Reading a minibinder's interface with a YbjN domain

The surface this binder covers is mostly helix and loop, with aromatic and small nonpolar side chains bordered by charged ones. It belongs to a YbjN domain-containing protein from Robiginitomaculum sp., and the binder is a helical miniprotein of 71 residues.

Target: MNLEPKLEIDLETSSTWEDPLDEVEQFLSEEQIPFERPSETEIQFSVTGTWCEYPMWFRWLAGPALLQVGLGIDTRVPENRRSDVADLVVQINERLLVGHFDMWSGDRTLVFRHGQLFEAGQAIREPLIRKMSAAATEAAEYLVPALNFLLWSDKTVNQAVEAAMFDTVGEA

Starting binder: NREADLKYMFFLLEQLKEIAEKHPEFKEEYERFKSEVDEFFDNGGDDDDELDELLMELFRALHNAKKRLRQ

This is the structural model for those sequences.
């Protein structure tokens, strides 16, 4: 019943947390990447990779202060190849510094996910958004060539990884 | 399954050909692989180790070409 004017001001000030999805829009606009914002908590876009297009998204969960980047692999995994692809995913994930791939059991869709938690009042800046997007696309660039080799040839998972990882040798 | 590997090799060679037709800087690389594939079959086409190496080299060449064009 005693409602101080300062309390109302504090509530408005505490609600001025920067919206990380505005920073995502800034990143996408600077890169001239078209995007859709289907909700207050999600932005969807696509990035052209070496072998295919990657559907991607950012999600913001204000409660836990979680920013998530996701990337889907547009290649459907045949049921009879599930075990080989799962082995490939495990081997690729071992090499990733950030994030991971999963195969969703319902439809065998391969998805990359990485989440960043923030403390209250911590600023979220466009350079972080850029790094999160790069991590997802770089991870996909490791997985997709090996996945294509595995699915289209009669080679083992180890051979597919070897074929796709020649860039590592070239850096030396 | 040798048949799958041969089918994939020809698919990769065709993809590299299409790139070379649009981007002349890849023409010599395509002609080299075309010649290597022709020689493989002229020599009988039955060396599985040679097929494996040729398939891997062609895959890597196509992958590298696609990466350079994306940049």
């Amino acid at each position: 019943m005693n409602l101080e004017p300062k309390l109302e001001i504090d509530l408005e000030t505490s609600s001025t947390w920067e919206d990380p999805l505005d920073e995502v829009e800034q990143f996408l606009s600077e890169e001239q990447i078209p995007f859709e914002r289907p909700s207050e908590t999600e932005i969807q876009f696509s990035v052209t990779g070496t072998w295919c297009e990657y559907p991607m998204w950012f999600r913001w969960l204000a409660g836990p202060a979680l920013l998530q980047v996701g990337l889907g692999i547009d290649t459907r995994v045949p049921e009879n190849r599930r075990s080989d692809v799962a082995d490939l995913v495990v081997q690729i994930n071992e090499r990733l510094l950030v994030g991971h791939f999963d195969m969703w059991s319902g439809d065998r869709t391969l998805v990359f996910r990485h989440g960043q938690l923030f403390e209250a009042g911590q600023a979220i800046r466009e350079p972080l958004i850029r790094k999160m997007s790069a991590a997802a696309t770089e991870a996909a660039e490791y997985l997709v060539p090996a996945l294509n080799f595995l699915l289209w040839s009669d080679k083992t998972v180890n051979q597919a990884v070897e074929a796709a990882m020649f860039d590592t040798v070239g850096e030396a | 399954n040798r048949e799958a590997d041969l089918k994939y090799m020809f698919f990769l060679l065709e993809q590299l050909k299409e790139i070379a037709e649009k981007h002349p800087e890849f023409k010599e690389e395509y002609e080299r692989f075309k010649s290597e594939v022709d020689e493989f079959f002229d020599n009988g086409g039955d060396d599985d180790d040679e097929l494996d190496e040729l398939l891997m080299e062609l895959f890597r060449a196509l992958h590298n070409a696609k990466k350079r064009l994306r940049q």

Every structure and every shift in binding here is computed, and none has been checked by measurement. Each mutant is made from, and compared with, the reference, meaning the best design so far. Mutations are always in the binder.

Mutant 1. Q: Does F59→Y make this a weaker binder? A: Yes, weaker by prediction. F59, in helix 3, lies against the target's W51, P145, F149, A163 and A164. Tyrosine adds a hydroxyl that may be awkward in such nonpolar surroundings, but the mutant has no reliable pose to examine.

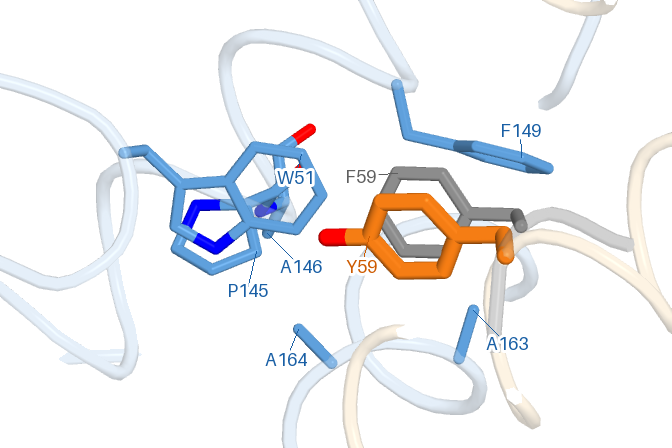
F59→Y near target W51, P145, F149, A163 and A164, with the old side chain gray, the new one orange and the target's residues blue. These views use one predicted model apiece and draw its polar contacts as dashes; only those that persist from model to model count as bonds in the text.

Mutant 2. Q: Does Y8→H + F59→L retain, exceed or fall short of the reference's binding? A: It is predicted to fall short. Y8, in helix 1, rests on the target's F149 and W152, so both mutations shrink a side chain that meets F149. Lost packing is plausible, though the pose is uncertain and neither mutation can be singled out.

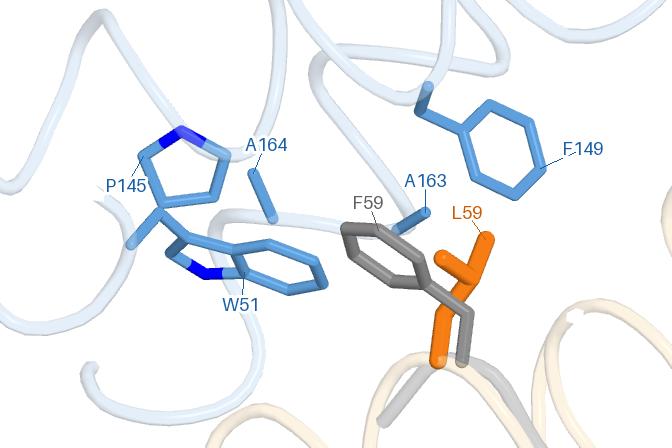
F59→L, overlaid on the earlier design's pose, near target W51, P145, F149, A163 and A164.

Mutant 3. Q: Which way does binding move with A4→K? A: Upward, in the prediction. Alanine in helix 1 only grazes the target's W152. Lysine lies against W152 and S153 and hydrogen-bonds to the backbone of L151 and S153, while binder D5 and Y8 gain contact with target D154 and S153, respectively. Its reach apparently outweighs the like charge of the target's nearby R81. K4 joins the reference.

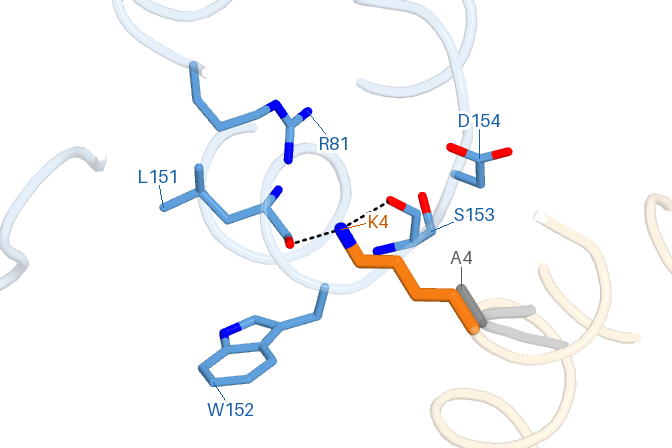
A4→K with target R81, L151, W152, S153 and D154.

Mutant 4. Q: Is H63→L + R70→H worth pursuing? A: Yes, it is predicted to bind better. In helix 3, leucine keeps histidine's contacts with target W51 and P145. H70 stays against target G49 and T50 but gives up arginine's salt bridge to E141 and hydrogen bond to the T48 backbone. W51 also trades binder F59 and L62 for K67. Leucine may suit this nonpolar spot better, but the credit belongs to the pair, and both carry forward.

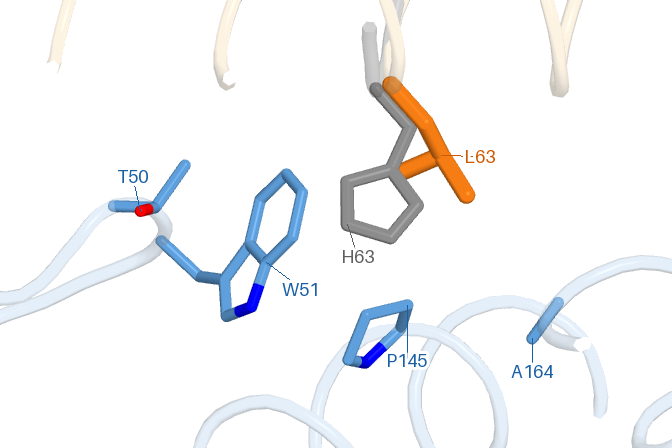
H63→L with target T50, W51, P145 and A164.

Mutant 5. Q: How does F11→S rank against the reference? A: Above it, in computed binding. Neither side chain at this helix 1 position touches the target consistently, so the contacts offer no explanation. S11 is kept.

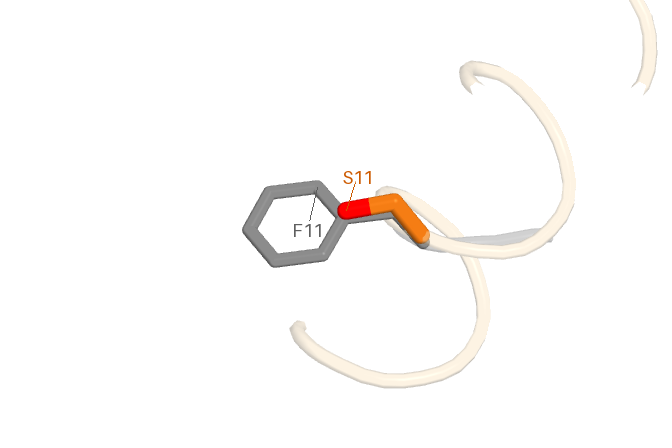
F11→S, with no target residue near enough to draw.

Mutant 6. Q: True or false: F59→L + K67→P would favor binding? A: False; predicted binding drops sharply, and no dependable pose emerges. Leucine replaces the ring covering the target's P145, F149, A163 and A164. Proline removes the lysine lying on W51 and, lacking a backbone NH, may disrupt helix 3. Either could be responsible.

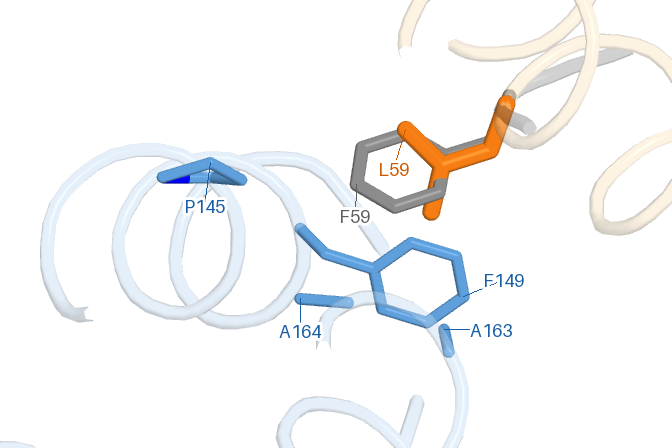
F59→L, overlaid on the earlier design's pose, near target P145, F149, A163 and A164.

Mutant 7. Q: On the present reference, does F59→Y weaken binding? A: No, it is predicted to be about equivalent. Tyrosine keeps the target's P145, F149 and A163 and adds a hydrogen bond to the P145 backbone, while contact with A164 passes to binder L63. The new bond may only repay the cost of burying a hydroxyl. F59 stays.

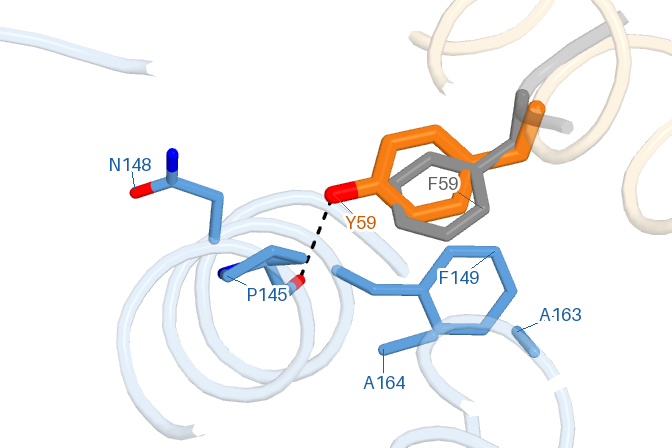
F59→Y with target P145, N148, F149, A163 and A164.

Mutant 8. Q: Does L63→D + N64→A retain, exceed or fall short of the reference's binding? A: It falls short, as modelled. Aspartate still meets target W51 and P145 and even hydrogen-bonds to W51, which binder F59 touches again. But leucine's contact with target F166 is gone, as is N64's faint one. A charge in this nonpolar patch probably costs more than the bond returns, though alanine may contribute.

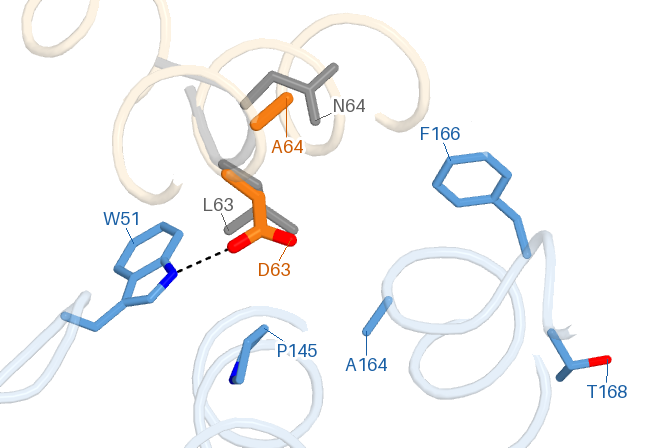
L63→D + N64→A with target W51, P145, A164, F166 and T168.

Mutant 9. Q: Which way does binding move with D5→R + N64→M? A: Steeply downward in the prediction, with no trustworthy pose. D5 hydrogen-bonds to the target's D154 backbone and forms a salt bridge with K155, whereas N64 merely brushes F166. Reversing the charge beside K155 is the likelier cause, although the pair cannot prove it.

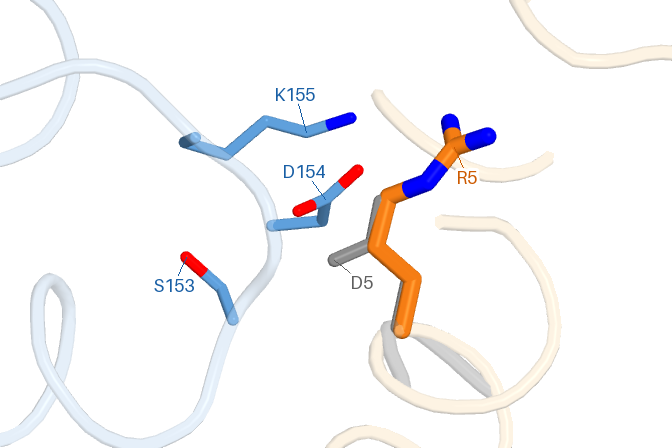
D5→R, overlaid on the earlier design's pose, near target S153, D154 and K155.

Mutant 10. Q: Is Y8→D worth pursuing? A: No, it is predicted to bind far worse, and its placement is uncertain. Tyrosine spans the target's F149, W152 and S153. A short, charged aspartate presumably cannot cover those two aromatic rings as tyrosine does, and here there is no second mutation to share the blame.

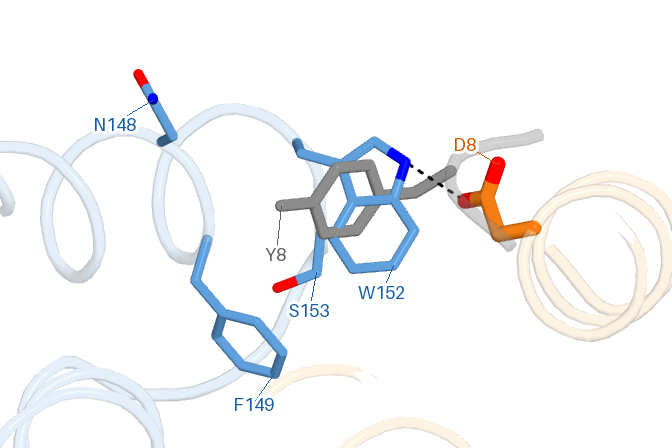
Y8→D with target N148, F149, W152 and S153.

Mutant 11. Q: How does K4→Y + L63→F rank against the reference? A: Far below it in predicted binding, without a credible pose. Tyrosine lacks the amine that lysine offers the target's L151 and S153 backbone, and phenylalanine may crowd leucine's place among W51, P145 and F166. Their effects cannot be separated.

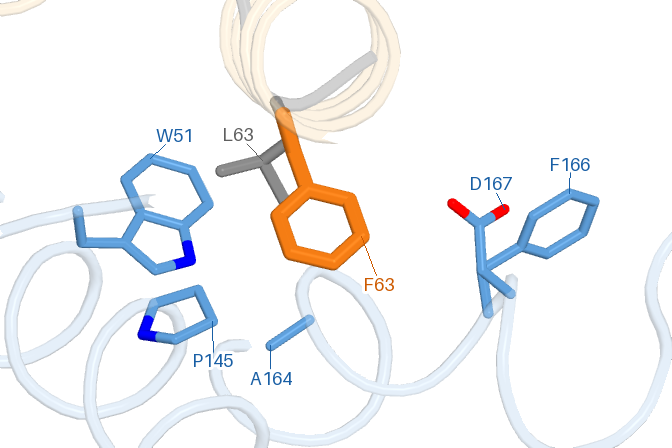
L63→F with target W51, P145, A164, F166 and D167.

Mutant 12. Q: True or false: K4→F + D52→W would favor binding? A: False; it is expected to disfavor binding heavily, and the pose is again unresolved. Phenylalanine cannot make K4's side-chain hydrogen bonds, and tryptophan cannot form the salt bridge from D52, in helix 3, to target K155. Both put nonpolar bulk where polar pairing seems to serve.

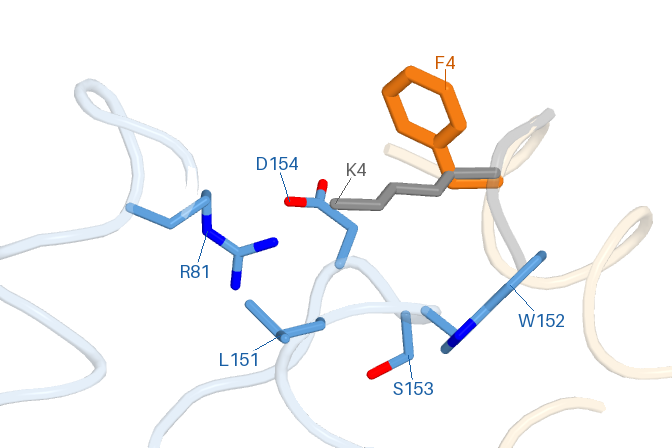
K4→F with target R81, L151, W152, S153 and D154.

Mutant 13. Q: Does N1→S + M56→L make a weaker binder? A: Not weaker; stronger, in fact, by prediction. At the N-terminus, serine keeps the backbone hydrogen bond to target D154 but loses asparagine's packing there. In helix 3, leucine touches target A163 just as methionine does. These contacts do not account for the gain. Both mutations enter the reference.

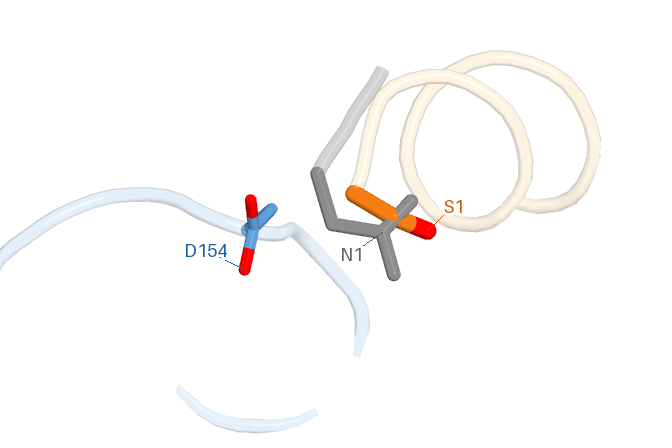
N1→S with target D154.

Mutant 14. Q: Does R2→M + F59→Y retain, exceed or fall short of the reference's binding? A: It is predicted to fall far short. Position 2, in helix 1, has no lasting target contact either way. Y59 hydrogen-bonds to the target's P145 backbone, but of phenylalanine's four packing partners it keeps only F149. That loss may matter, though an indirect effect of methionine remains possible.

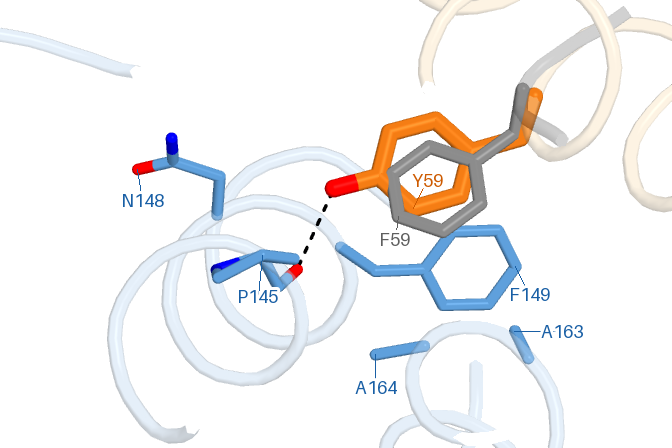
F59→Y with target P145, N148, F149, A163 and A164.

Mutant 15. Q: Which way does binding move with K66→Y? A: Nowhere much; the prediction stays about flat. Both side chains lean from helix 3 onto the target's W51, suggesting that lysine's carbon chain serves as well as a ring. K66 remains.

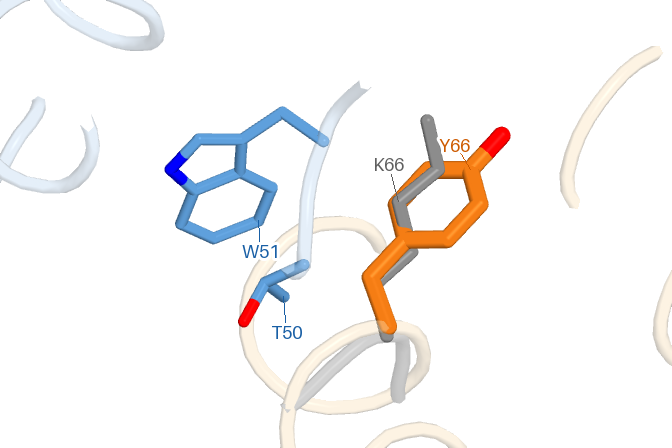
K66→Y with target T50 and W51.

Mutant 16. Q: Is F59→Y alone worth pursuing on this reference? A: No, it is predicted to bind worse. Tyrosine makes its hydrogen bond to the target's P145 backbone and lies against P145 and F149, but loses A163 and A164. The hydroxyl seems at best to break even, depending on the rest of the binder. The milder drop than in mutant 14 suggests that R2→M adds a penalty there.

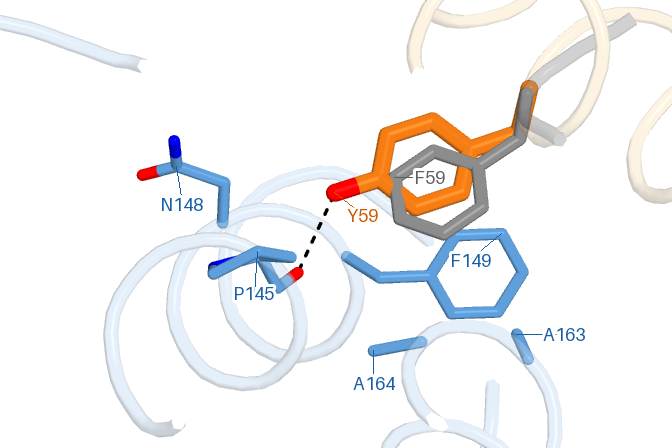
F59→Y with target P145, N148, F149, A163 and A164.

The best design overall is mutant 13, carrying N1→S + A4→K + F11→S + M56→L + H63→L + R70→H. Its interface is modelled with confidence, and its predicted binding is far better than the starting binder's.

Final binder: SREKDLKYMFSLLEQLKEIAEKHPEFKEEYERFKSEVDEFFDNGGDDDDELDELLLELFRALLNAKKRLHQ

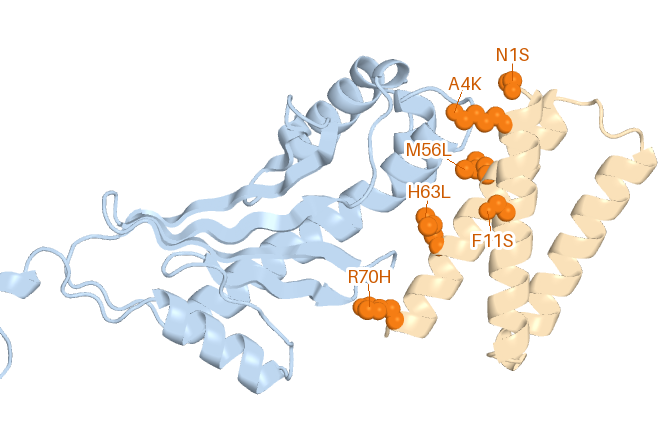
The whole final complex, with the target pale blue, the binder pale orange and side chains that differ from the start as orange spheres.

So what does this target want? The predictions favor a nonpolar center built around its F149: binder F59 over P145, F149, A163 and A164, and Y8 over F149 and W152. Binder leucines 55, 56 and 63 flank these rings, meeting F149, A163 and the W51–P145 patch, respectively.

At the target's loop around D154, they favor polar partners: a long hydrogen-bond donor at binder position 4, and aspartates at 5 and 52 facing K155. Elsewhere, binder R60 holds the backbone of target E162 and A163, although it is never varied, and position 66 accepts lysine or tyrosine against W51.

The predictions argue against aspartate at binder position 8 and give no reason to trade phenylalanine for tyrosine at 59. Less certainly, because the evidence comes from paired mutations, they discourage histidine at 8, leucine at 59, aspartate or phenylalanine at 63, aromatics at 4 or 52, arginine at 5 and proline at 67.